Q: The target is a lipoyl-binding domain-containing protein from Pseudomonadota: MERLAWREPLADGTAALTKEELMDLEITVPDLGEESPEATFVGWLKSVGEPVRAGEAIAEVMTQKVNLEVASPADGVLHAQLVEPEQTVAPGAVIGTVRTP

The starting antibody Fv is: VH: DVQLQESGPSLVKPSQTLSLTCSVTGDSVTSDIWSWIRKFPGNRLEYMGYVLSSGMTVYNPSLKSRISITRDTSKNQYYLDLNSVTTEDTATYYCANYLGDYWGQGTLVTVSA VL: DIVLTQSPATLSVTPGNSVSLSCRASQSVSNNLHWYQQKSHESPRLLIKFANKLASGIPSRFSGSGSGTDFTLSINSVETEDFGMYFCQQGANLHPTFGGGTKLEIK

A: All structures and binding effects here are model predictions, so experiments might show something different.

Q: Numbering each chain sequentially, what does heavy I33W + light H95N do?

A: Heavy I33 rests against target M62 and N67, and light H95 hydrogen-bonds to target E86. The variant ranks far lower than the start, with no reliable placement on the target. Tryptophan may be too bulky, or asparagine too short to reach E86; the effects cannot be separated.

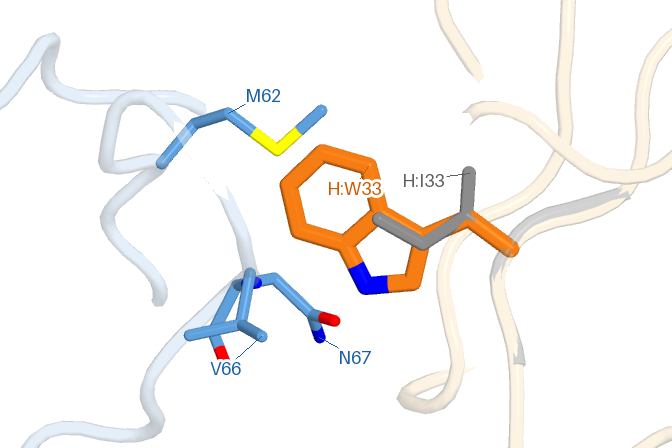
Heavy I33W is overlaid on the earlier pose near target M62, V66 and N67, with the old side chain gray, the new one orange and the target blue. Here and below, any dashes link polar atoms that lie close in one sampled model; the text goes by what most predictions agree on, which may be fewer bonds.

Q: What about heavy S53T + S54L + Y98F + light F50E?

A: Heavy S53 and S54 hydrogen-bond to target N67 and E60 respectively, heavy Y98 touches target M62, and light F50 lies against target Q64 and K65. Predicted binding is improved, making this the current lead.

Heavy T53 and F98 keep their predecessors' contacts, heavy L54 meets target E60 and E69, and light E50 forms a salt bridge with target K65, though near the like-charged target E35. Heavy M56, heavy L99 and light N32 gain contacts with target W44, K65 and Q64 respectively, while heavy I33 leaves M62 and light N31 loses its bond to Q64. The charge pair and added packing plausibly help, but no swap is isolated.

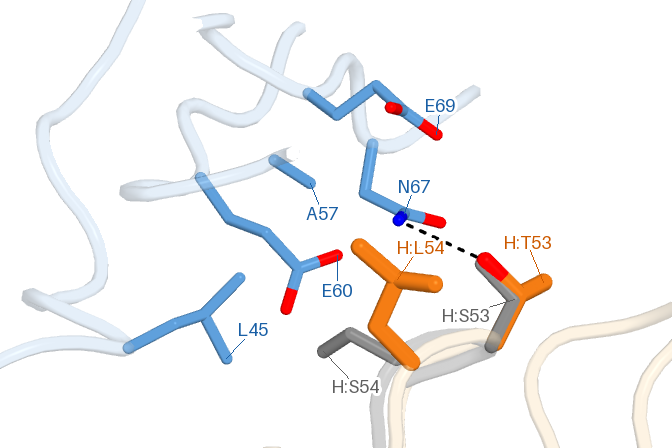
Heavy S54L + S53T are shown with target L45, E60, N67 and E69.

Q: On that lead, how does heavy I33L + Y50L + L52I + light L94P fare?

A: Heavy I33 touches target V66 and N67, heavy Y50 target M62, and heavy L52 target V42, E60 and N67. Light L94 covers target T40, V42, M62 and E86. The modelled interface deteriorates sharply, leaving no dependable pose. The replacements are all nonpolar, so shape probably matters here, and proline may also distort its loop.

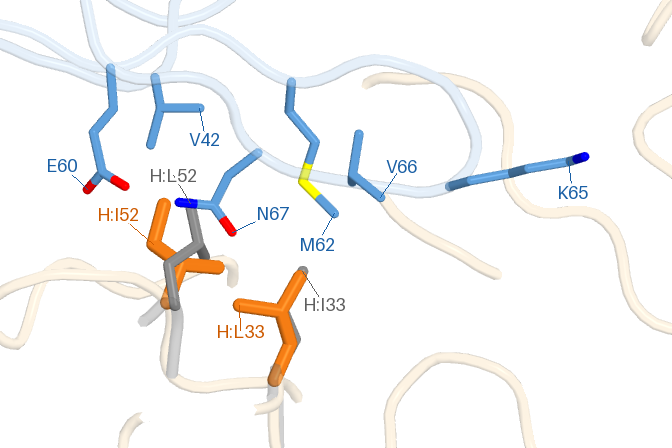
Heavy L52I + I33L are overlaid on the earlier pose beside target V42, E60, M62 and N67.

Q: And light L94F alone?

A: The leucine sits against target T40, V42, M62 and E86. With phenylalanine, the variant ranks lower. The ring keeps those partners, and heavy L52 and T53 add packing against target M62 and N67 respectively, so the contacts do not explain the drop.

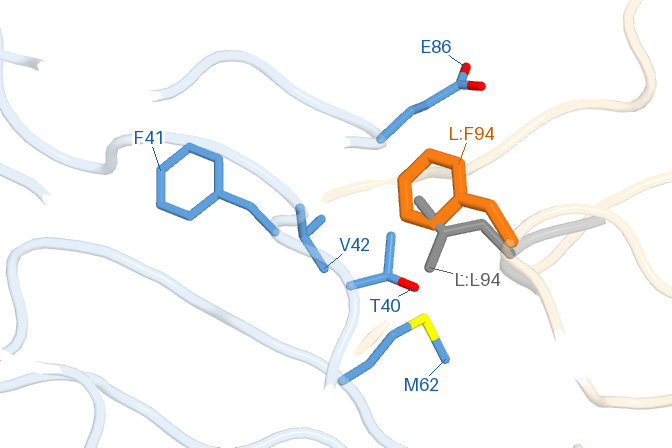
Light L94F is shown among target T40, V42, M62 and E86.

Q: What happens with heavy M56F + light K53T?

A: Heavy M56 stretches across target V42, G43, W44, L45 and E60, while light K53 sits near target K65, another positive charge. Predicted binding is reduced. Light T53 has no lasting contact, and heavy F56 retains only V42 and G43. The rigid ring may follow this surface poorly, outweighing any relief of repulsion.

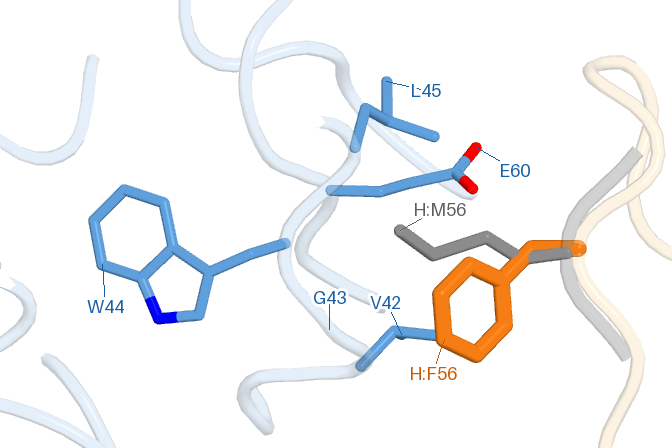
Heavy M56F is shown with target V42, G43, W44, L45 and E60.

Q: How about heavy T53I?

A: The threonine hydrogen-bonds to target N67. This variant is less likely to bind, by the model. Isoleucine touches N67 without bonding, and heavy L52 loses contact with target E60. The missing hydroxyl is a likely cause.

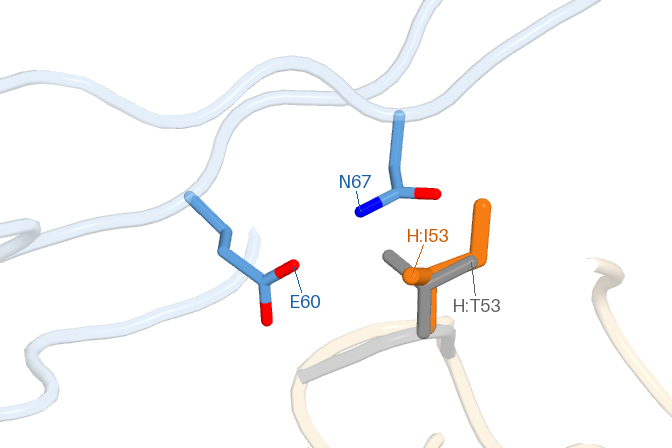
Heavy T53I appears beside target E60 and N67.

Q: What does heavy L52Y do?

A: The leucine nestles against target V42, E60 and N67. Predicted binding is greatly reduced, and the model cannot place the antibody with confidence. The large aromatic side chain probably does not fit this spot on the target's strands.

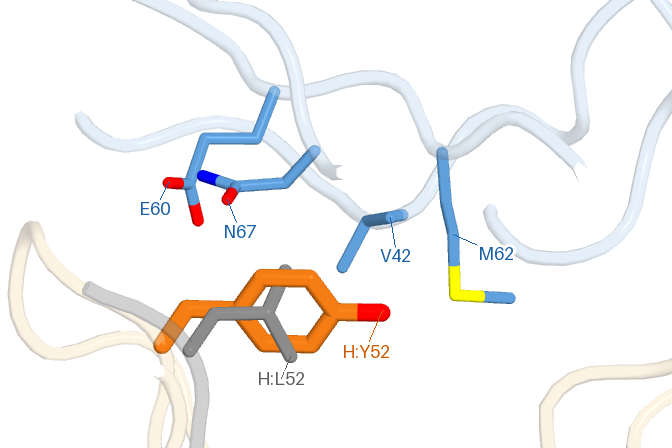
Heavy L52Y is shown with target V42, E60, M62 and N67.

Q: And heavy L52E + light H95K?

A: Heavy L52 contacts target V42, E60 and N67, and light H95 both touches and hydrogen-bonds to target E86. The pair ranks far lower, without a trustworthy pose. Glutamate would put a negative charge near E60 and the nonpolar V42, though losing the histidine may also contribute.

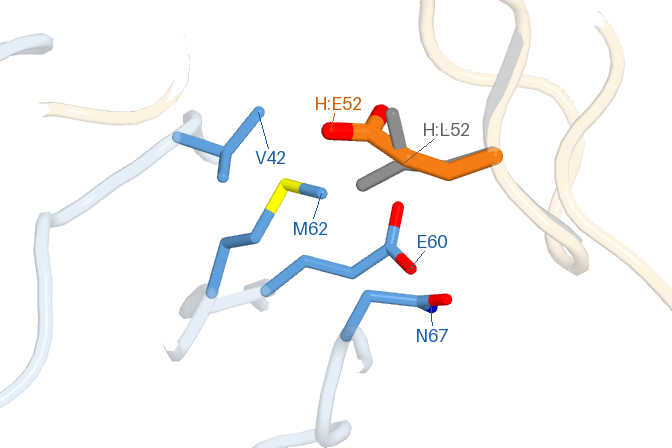
Heavy L52E is overlaid on the earlier pose near target V42, E60, M62 and N67.

Q: What about the opposite charge, heavy L52K?

A: Lysine replaces the same leucine against target V42, E60 and N67. The variant is much less likely to bind, by the model, and its placement is uncertain. Although lysine could in principle pair with E60, this site seems to need a compact nonpolar side chain.

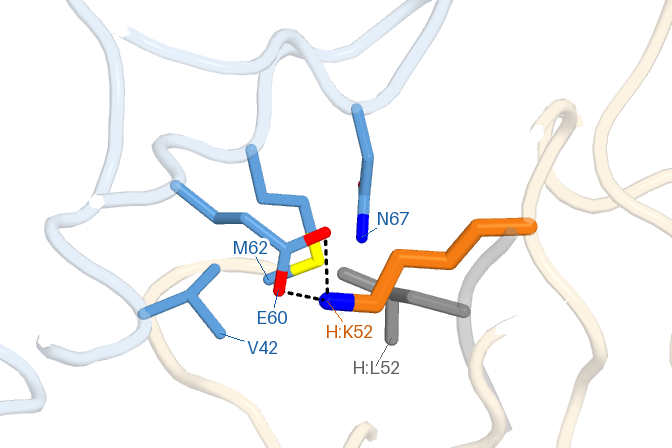
Heavy L52K appears among target V42, E60, M62 and N67.

Q: How does light A92S + N93G fare?

A: Neither original residue holds a consistent contact with the target. The variant ranks higher and becomes the current lead. Light S92 still has no steady partner, light G93 only grazes target T40, and heavy I33 regains target M62. Direct contacts explain little; the loop may settle more easily, perhaps through glycine's backbone freedom.

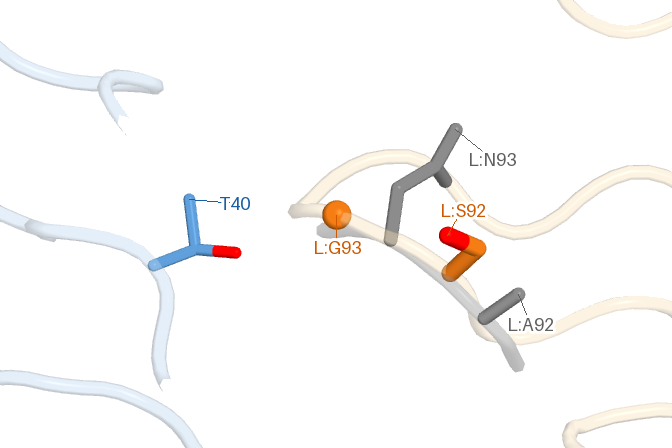
Light N93G + A92S are shown with target T40.

Q: From there, what does heavy T53L do?

A: The threonine still hydrogen-bonds to target N67. With leucine, the modelled interface deteriorates. Like isoleucine, it offers N67 packing but no bond, which suggests that the target's amide prefers a polar partner.

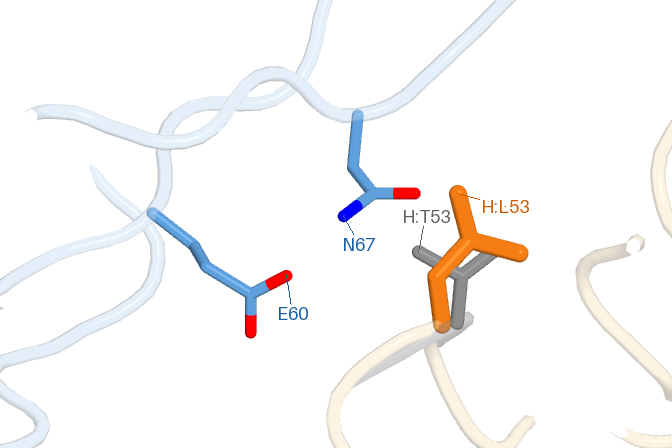
Heavy T53L appears beside target E60 and N67.

Q: And heavy M56N?

A: The methionine spans target V42, G43, W44, L45 and E60. Predicted binding is essentially unchanged, so the current lead stays. Asparagine gives up W44 and L45 but hydrogen-bonds to E60, including through backbone. Heavy L54 adds contact with L45 and a backbone bond to E60. The new bonds may roughly offset the lost packing.

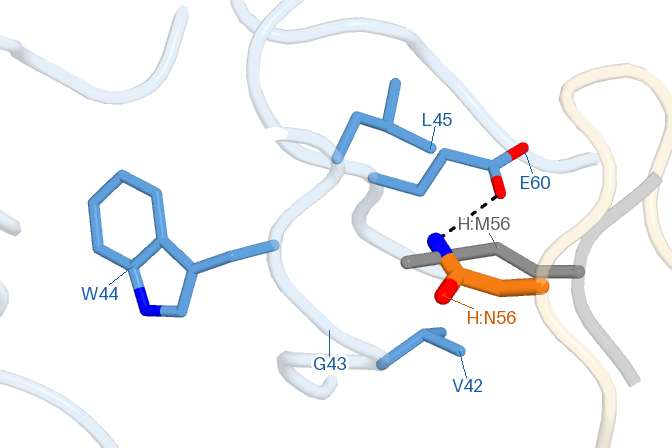
Heavy M56N is shown with target V42, G43, W44, L45 and E60.

Q: What comes of heavy L99P + light E50Q?

A: Heavy L99 leans on target K65, and light E50 forms a salt bridge with that lysine while lying near target E35. The variant ranks lower. Proline has no stable contact, and glutamine instead touches and hydrogen-bonds to target Q64. Light K53 gains a salt bridge with E35, apparently too little to repay the lost hold on K65.

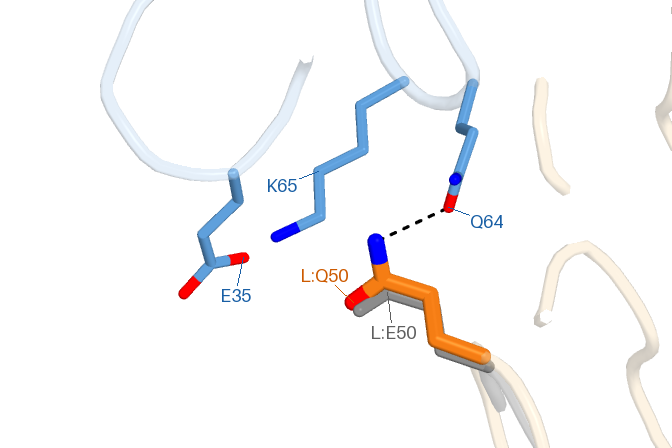
Light E50Q is shown with target E35, Q64 and K65.

Q: How about heavy M56L?

A: Again the methionine lies across target V42, G43, W44, L45 and E60. The modelled interface improves, and this becomes the current lead. Leucine keeps all those partners and adds a backbone hydrogen bond to E60, while heavy L54 gains its own and reaches L45. Asparagine brings similar backbone bonds, so leucine's advantage is probably getting them without sacrificing nonpolar packing.

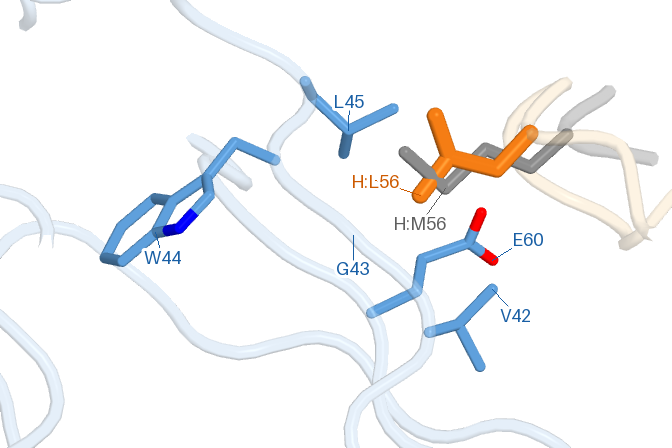
Heavy M56L appears against target V42, G43, W44, L45 and E60.

Q: What does heavy I33V + Y50F + L56V + light L94I do?

A: Heavy I33 touches target M62, V66 and N67, heavy Y50 touches M62, and heavy L56 covers target V42 through L45 and E60. Light L94 meets target T40, V42, M62 and E86. Predicted binding is sharply reduced, and no convincing pose emerges. Each swap is conservative, but trimming or reshaping these side chains together may loosen the fit.

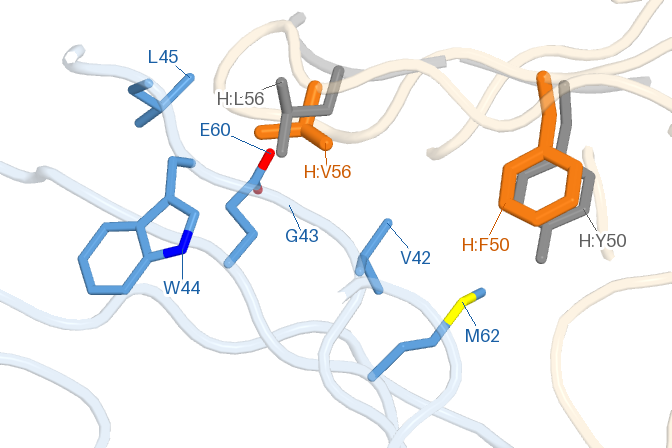
Heavy L56V + Y50F are overlaid on the earlier pose near target V42, W44, L45, E60 and M62.

Q: And heavy Y50F + T53H + L56K + light N31T?

A: Heavy Y50 contacts target M62, heavy T53 bonds to target N67, heavy L56 covers target V42 through L45 and E60, and light N31 just brushes target Q64. The variant ranks far lower and cannot be reliably positioned. Lysine on a largely nonpolar patch and a bulkier histidine beside N67 are plausible causes. Heavy Y50F is never tested alone, so its share is unknown.

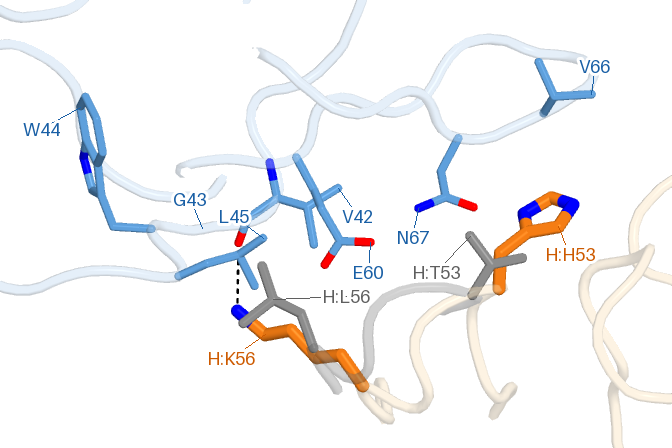
Heavy L56K + T53H are overlaid on the earlier pose near target V42, W44, L45, E60 and N67.

Q: Which design ranks highest overall?

A: The one carrying heavy S53T + S54L + M56L + Y98F + light F50E + A92S + N93G. It ranks far higher than the start, with moderate confidence in its predicted interface.

Its sequence is: VH: DVQLQESGPSLVKPSQTLSLTCSVTGDSVTSDIWSWIRKFPGNRLEYMGYVLTLGLTVYNPSLKSRISITRDTSKNQYYLDLNSVTTEDTATYYCANFLGDYWGQGTLVTVSA VL: DIVLTQSPATLSVTPGNSVSLSCRASQSVSNNLHWYQQKSHESPRLLIKEANKLASGIPSRFSGSGSGTDFTLSINSVETEDFGMYFCQQGSGLHPTFGGGTKLEIK

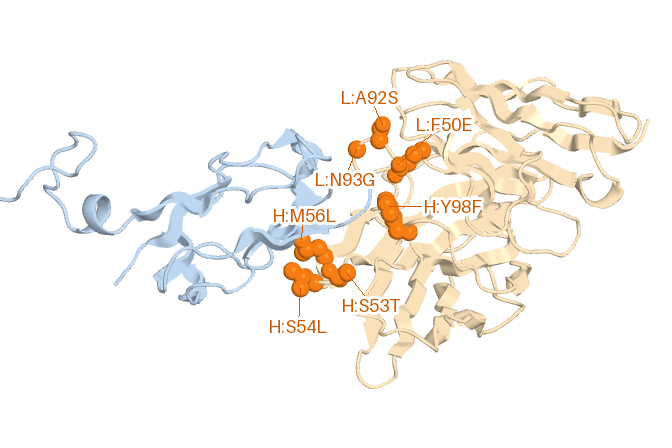
The whole final complex shows the target in pale blue and the binder in pale orange, with side chains that differ from the start as orange spheres.

Q: What does this target want from a binder?

A: The predictions favor closely fitted, largely nonpolar side chains over the strands bearing target V42 and M62, supplied by heavy I33, Y50, L52 and F98 and light L94. Leucines at heavy 54 and 56 extend that cover to target L45, with backbone bonds to target E60. Around this core they favor matched polar partners: a small hydroxyl side chain at heavy 53 for target N67, light N32 for target Q64, light H95 for target E86, and light E50 for target K65, with heavy L99 packed against that lysine. Serine and glycine at light 92 and 93 help as a pair. The evidence is clearest for heavy 52, 53 and 56 and light 94, where swaps are isolated.

The predictions argue against charge or tyrosine at heavy 52, purely nonpolar side chains at heavy 53, phenylalanine at light 94 and possibly heavy 56, giving up the contacts with target K65, and reshaping several core positions at once.